The starting design was a 94-residue helical minibinder with no reliably predicted way of sitting on its target, a DUF3263 domain-containing protein from Micrococcaceae. All structures and effects here came from comparing computer predictions, and none was measured.

Target sequence: MNGSERGSMAGLSDIDQQMLEFEKRSWHYAGAKDRDISDTFGMTPTRYYQKLARLITTEQAYAYDPMLVERLLQSRSTMHRAEGMAS

Starting binder: PSAEELIFQIMETILQILSSGGPDAAKAVEKILIRAMKMSAAEVKASRDADIKELEEEMKKKLPEADLEALKKHLMEILKAVEELQKKREAAAA

Predicted structure:
Amino acid sequence: MNGSERGSMAGLSDIDQQMLEFEKRSWHYAGAKDRDISDTFGMTPTRYYQKLARLITTEQAYAYDPMLVERLLQSRSTMHRAEGMAS
Amino acid sequence: PSAEELIFQIMETILQILSSGGPDAAKAVEKILIRAMKMSAAEVKASRDADIKELEEEMKKKLPEADLEALKKHLMEILKAVEELQKKREAAAA
């Protein structure tokens, strides 16, 4: 009985919504988040962040929480600039 | 942690800075981050106290004392992660 629609307004999946809500939390040190990623989503931190990077470029994620998505994109841009200038 | 995991750790700390300190704090940290990414691990470690003082001087008139102390802790966390990242890059190049 899987008749319920996942999409409202073009839809985020349940896991996509859970990932965005997860990103609102704080951790006291960096390794703590990586452990919680594995426990919560059953995936490696690398795979989680790859999925997150794709998710935050979508119109659906922006519609869900525009302030969060803007912060995530800004953080990615900062690190991209730092990595590019280092090489 | 792997180099990729260290990079994500730095990104998470930048998010915390944006949430608590705003765009001015994030810009001040970005300047220091870009500079640290050009240094060896030893140079990052040696410059750490001076980088914290630079951030403090730039932001002390813009933030309440509690927010400034949190920002300094965030920068210290970033610089420790950069030091480890640079150690890994140096080891891979050897």
């Amino acid at each position: 009985m899987n008749g319920s629609e996942r999409g409202s307004m073009a839809g985020l999946s349940d896991i996509d919504q859970q990932m965005l809500e997860f990103e609102k939390r704080s951790w006291h040190y960096a390794g703590a988040k990586d452990r919680d990623i594995s426990d919560t989503f059953g995936m490696t931190p690398t795979r989680y962040y790859q999925k997150l990077a794709r998710l935050i470029t979508t119109e659906q994620a922006y519609a869900y929480d525009p302030m969060l998505v803007e912060r995530l994109l800004q953080s990615r841009s900062t690190m991209h600039r730092a990595e590019g200038m280092a090489s | 942690p792997s180099a990729e995991e260290l990079i994500f750790q730095i990104m998470e700390t930048i998010l915390q800075i944006l949430s608590s300190g705003g765009p001015d704090a994030a810009k001040a940290v970005e300047k220091i981050l870009i500079r640290a990414m050009k240094m060896s691990a030893a140079e990052v470690k040696a410059s750490r106290d001076a980088d914290i003082k630079e951030l403090e001087e730039e932001m002390k008139k813009k933030l309440p004392e509690a927010d400034l102390e949190a920002l300094k802790k965030h920068l210290m966390e970033i610089l420790k992660a950069v030091e480890e990242l640079q150690k890994k890059r140096e080891a891979a190049a050897a």

Each design made one change to the binder in the current lead, meaning the best version so far, which at first was the starting sequence.

I10->Y, in the binder's first helix, was expected to hurt. It swapped a branched aliphatic side chain for a larger aromatic one, but neither version docked convincingly, so no contacts could explain the result.

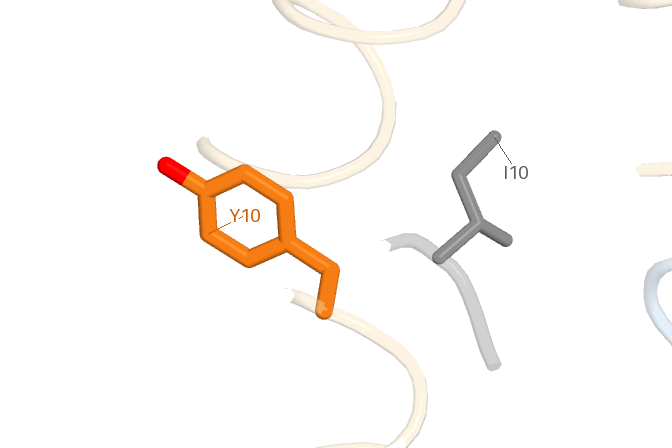
The I10->Y site, with the old side chain in gray and the new in orange; target residues, blue in close-ups, are too distant to appear here. The close-ups each come from a single predicted structure, whose polar contacts are dashed; some don't hold up in repeat predictions, and the text doesn't count them.

F8->L, on the same helix, was also expected to hurt. Leucine kept the position hydrophobic while giving up the ring. The binder's placement stayed uncertain, and so did the cause.

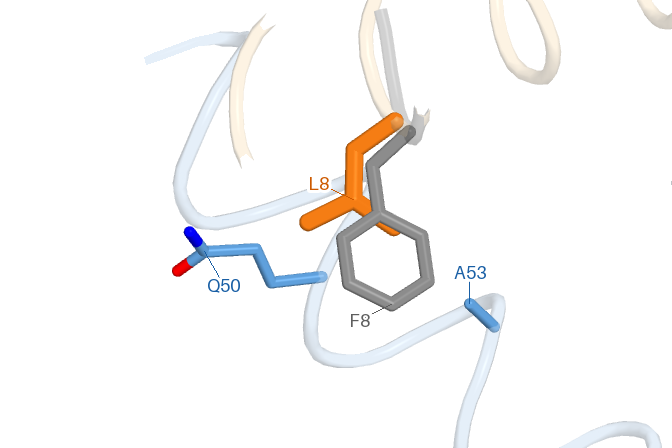
F8->L beside target Q50 and A53.

With L18->D, farther along helix 1, the expected effect was again harmful. A short acid replaced a nonpolar side chain, and the binder still had no settled position.

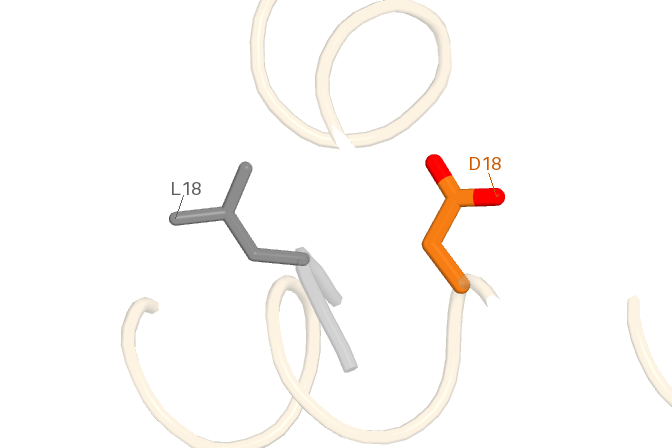
L18->D, with no target residue near enough to draw.

In helix 2, M37->I was expected to hurt as well. Isoleucine is stiffer than methionine and branches near the backbone, but without a trustworthy complex there was no telling whether that mattered.

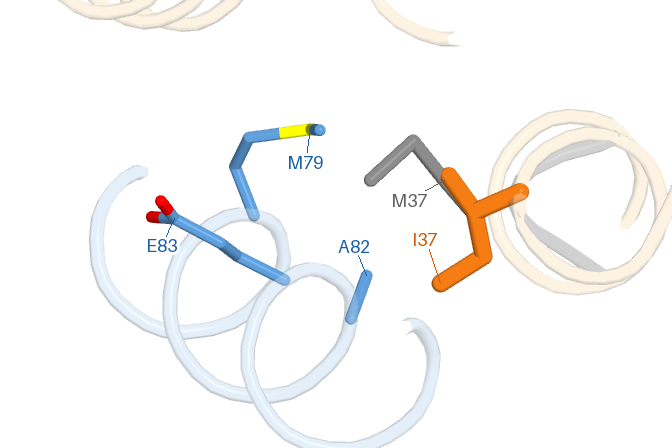
M37->I with target M79, A82 and E83.

L18->R was expected to do harm too, and left the docking unresolved. Both charges had now fared worse than leucine, which hinted at a preference for a nonpolar residue there.

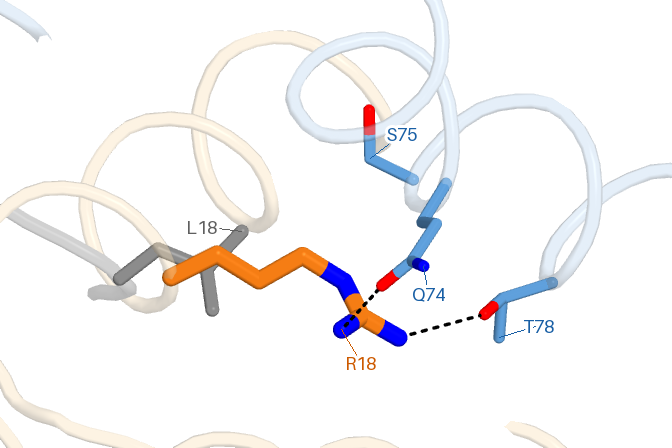
L18->R near target Q74, S75 and T78.

Replacing a helix 2 acid with an aromatic, E30->Y, was expected to hurt. Once more there were no dependable contacts to compare, and the starting design remained the current lead.

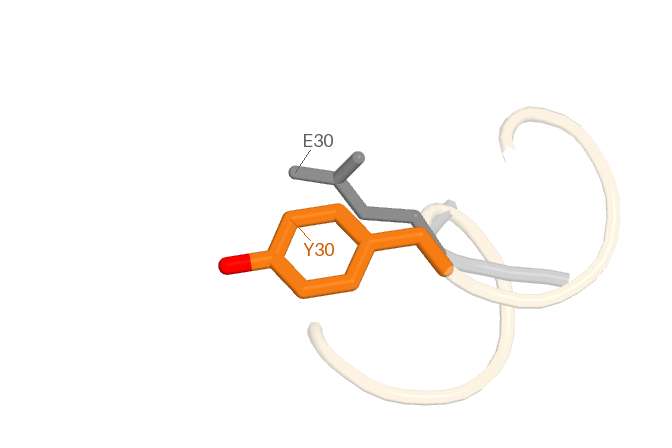
E30->Y, with no target residue in drawing range.

E12->M, in helix 1, was expected to help. The binder now took up a well-defined position, with M12 lying against target Y49 and Q50. A nonpolar side chain probably suited the tyrosine ring better than glutamate, whose charge is costly to shield from water. This design became the current lead.

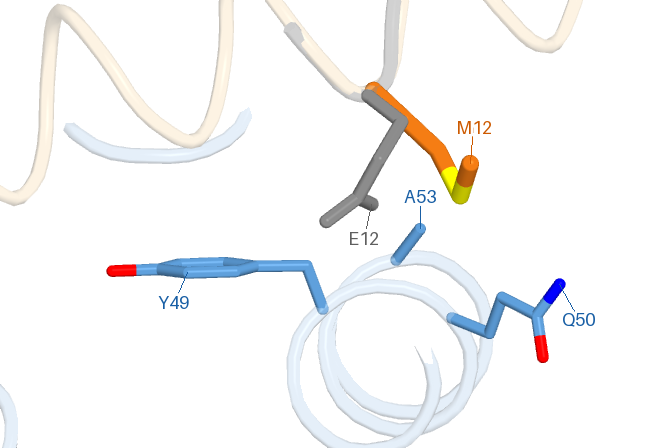
E12->M with target Y49, Q50 and A53.

Next door, M11->D was expected to hurt badly. The binder's M11 had nestled against target S75, R76 and M79, and with aspartate the docking became unreliable. A short, charged side chain presumably could not replace methionine's long, flexible packing surface.

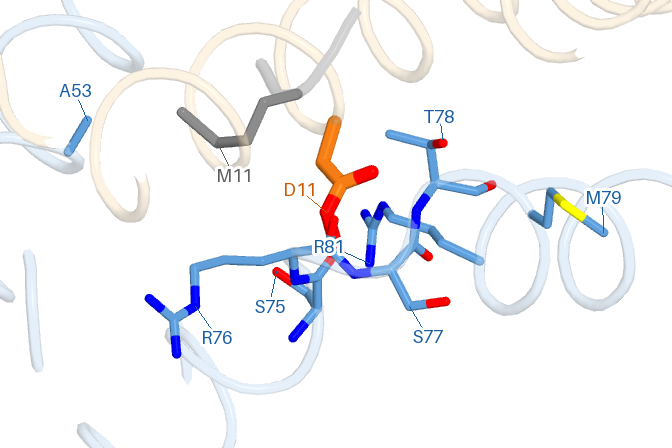
M11->D among target residues including A53, S75, R76 and M79.

I10->F was expected to do serious harm. I10 had rested on target M79, whereas the phenylalanine variant could not be placed with confidence. Together with the earlier tyrosine, this suggested that an aromatic ring was the wrong size or shape for the spot.

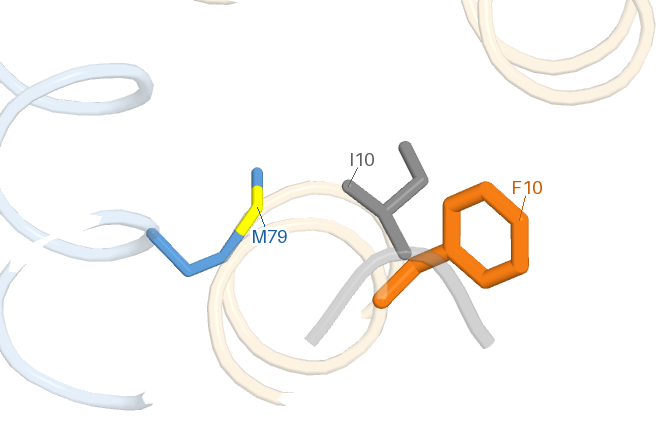
I10->F next to target M79.

The charge reversal E30->K was expected to hurt a great deal. In the current lead, E30 touched target T78 and formed a salt bridge with target R81. Lysine left no clear binding arrangement, plausibly because it turned that attraction into repulsion.

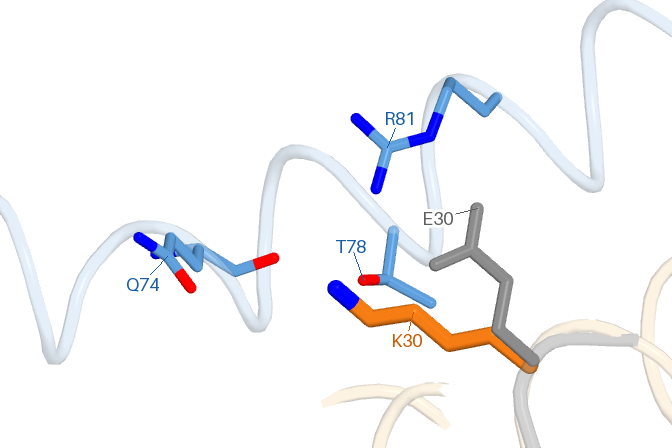
E30->K with target Q74, T78 and R81.

For Q16->F, in helix 1, the expected harm was also large. Q16 had leaned on target Y49, and although two aromatic rings can pair well, the variant lost its defined placement. The rigid ring may have fitted poorly where a slimmer, flexible glutamine could adjust.

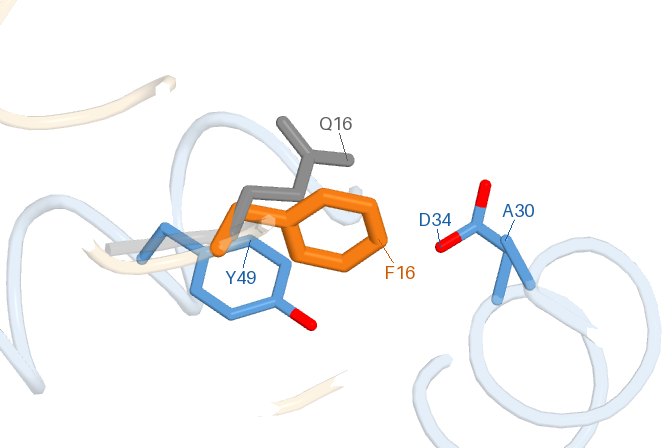
Q16->F near target A30, D34 and Y49.

S20->R was expected to hurt severely. The small helix 1 serine had sat against target A30, and with arginine no convincing complex emerged. Limited room was one possible reason.

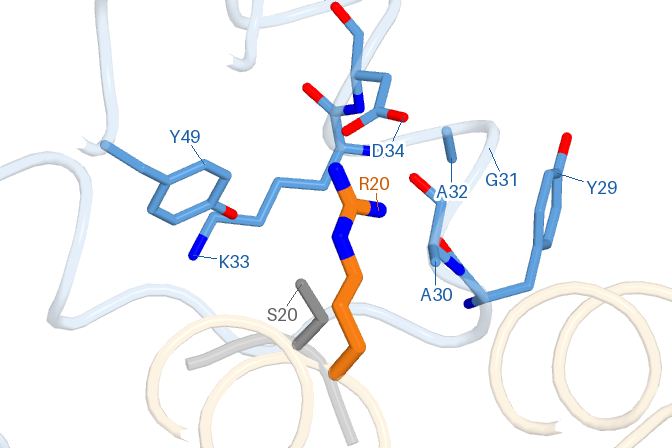
S20->R beside the target stretch from Y29 to D34, along with Y49.

I7->K, early in helix 1, was expected to help. Isoleucine had contacted target M79 and E83, and lysine kept both contacts while adding a salt bridge to E83. Its hydrocarbon stem likely did isoleucine's job, leaving the charged tip to pair with the acid. The binder's M11 also picked up a contact with target A53. K7 joined M12 in the current lead.

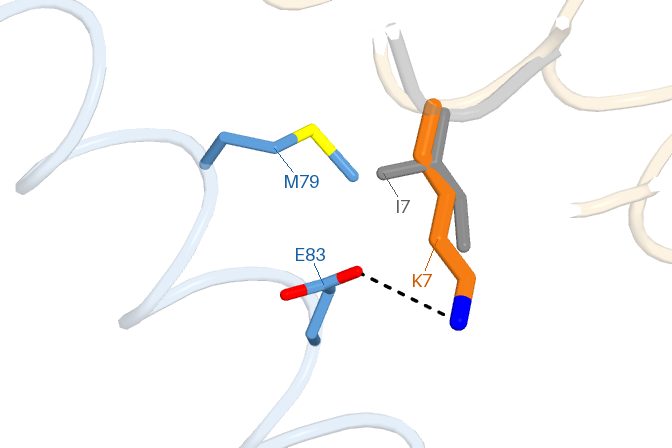
I7->K with target M79 and E83.

Over in helix 4, D67->F was expected to hurt substantially. D67 had lain against target Y29 and A30 and hydrogen-bonded to the A30 backbone. A phenylalanine side chain cannot make that bond, which may be why the binder no longer docked reliably.

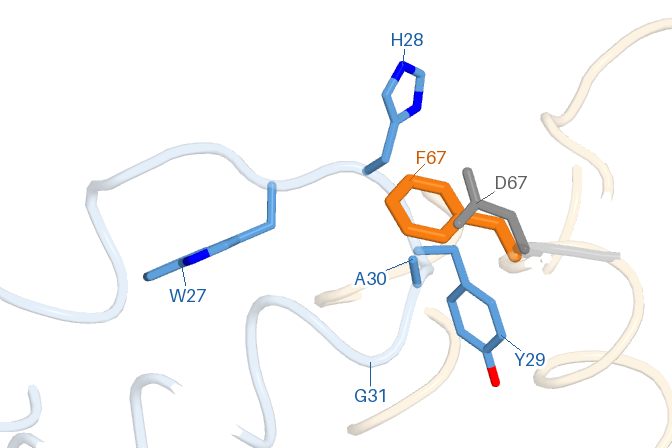
D67->F beside the target stretch from W27 to G31.

R89->K, also in helix 4, was expected to make little difference. Both side chains only grazed target A86, and the positive charge was conserved, so the interface probably had little to gain or lose. The current lead kept R89.

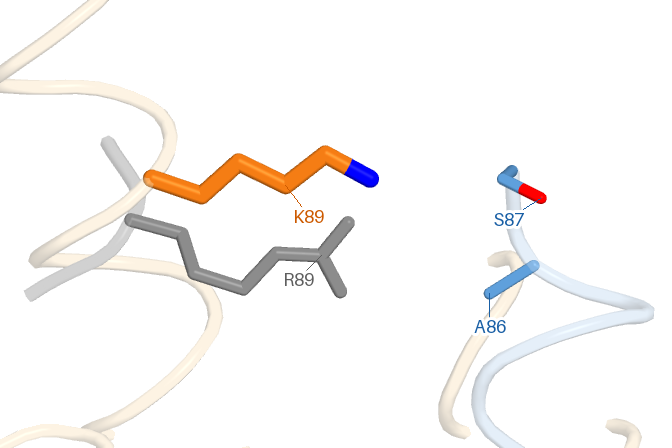
R89->K near target A86 and S87.

M12->V was expected to help a great deal. Valine touched the same target residues as methionine, Y49 and Q50, while the binder's E30 gained a hydrogen bond to target T78. The local contacts alone did not explain so large an effect. Perhaps a compact nonpolar residue let the binder seat better, which would fit valine ranking above methionine, and methionine above glutamate. The current lead now carried K7 and V12.

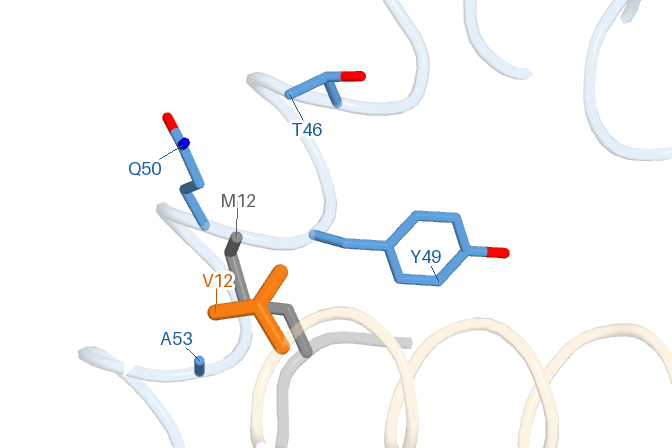
M12->V with target T46, Y49, Q50 and A53.

Tried again on this background, S20->R was still expected to hurt badly. This time the complex was interpretable. Arginine kept the contact with target A30, reached target Y49 and formed a salt bridge with target D34, and the binder's S19 also met Y49. However, S19 lost its backbone hydrogen bond to target K33, and the binder's M11 came away from target M79. Accommodating the long side chain seemingly disturbed contacts worth more than the new ones.

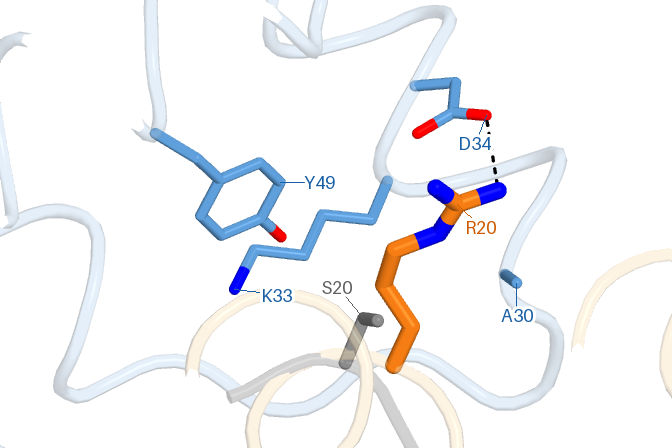
S20->R with target A30, K33, D34 and Y49.

At the neighboring position, S19->L was expected to do major harm. Serine had hydrogen-bonded to target E23 and K33. Leucine retained the backbone bond to K33 and lay against target Y49 and L72, but had no hydroxyl for the side-chain bonds. Elsewhere, the binder's M11 lost target A53 and M79, and its E30 lost the hydrogen bond to target T78. The added hydrophobic contact appeared to be a poor trade for a small polar anchor.

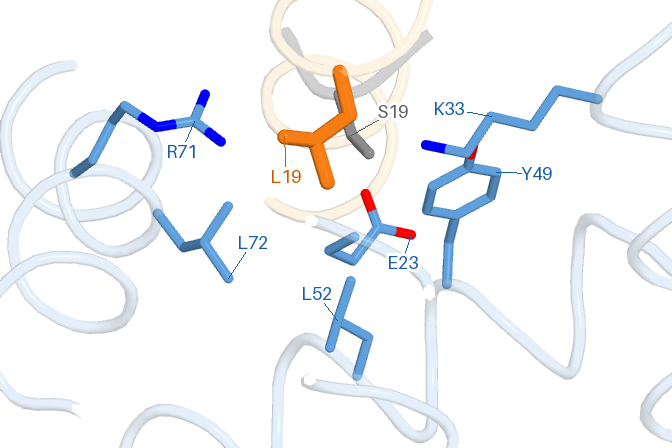
S19->L among target residues including E23, K33, Y49 and L72.

L18->H was expected to hurt considerably. Leucine had rested against target L72, whereas histidine touched target S75 and hydrogen-bonded to target T78. The binder's L15 gained a contact with target Y49, but its E30 lost its own bond to T78. Histidine may have competed for that partner while abandoning a good leucine pairing. Like aspartate and arginine before it, it pointed to a need for nonpolar character here.

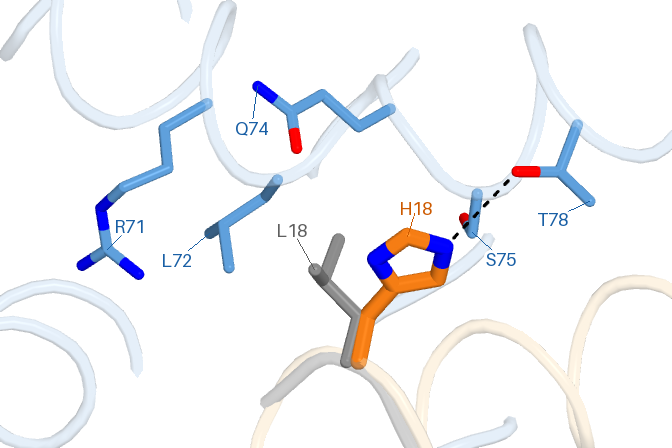
L18->H with target residues including L72, S75 and T78.

The best design overall combined I7->K with E12->V, the latter reached by way of methionine. It had a confidently modelled interface and was predicted to bind far better than the start.

Final binder: PSAEELKFQIMVTILQILSSGGPDAAKAVEKILIRAMKMSAAEVKASRDADIKELEEEMKKKLPEADLEALKKHLMEILKAVEELQKKREAAAA

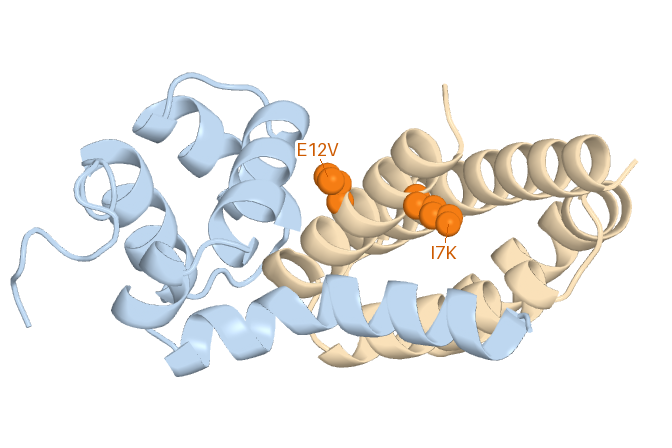
The whole final complex, with the target in pale blue, the binder in pale orange and the side chains that differ from the start as orange spheres.

Taken together, the predictions favored a binder whose first helix presented a mostly hydrophobic face. M11 lay against target A53, S75, R76 and M79, with I10 on target M79 and L18 on target L72. F8, I14 and L15 extended that face, though the latter two were never varied. Position 12 did best with compact, nonpolar valine against target Y49 and Q50. From helix 2, L33, I34, M37 and K38 added packing along the target stretch from A82 to A86.

Around that face, the predictions favored well-matched polar partners: lysine at 7 for target E83, an acid at 30 for target R81 and T78, serine at 19 for target E23 and K33, and aspartate at 67 for the target's A30 backbone. They also preferred keeping glutamine at 16 and a small residue at 20. They disfavored acids at 11 and 12, polar or charged residues at 18, a positive charge at 30, aromatic rings at 10, 16, 30 and 67, and extra bulk at 19 or 20, even where it brought new contacts.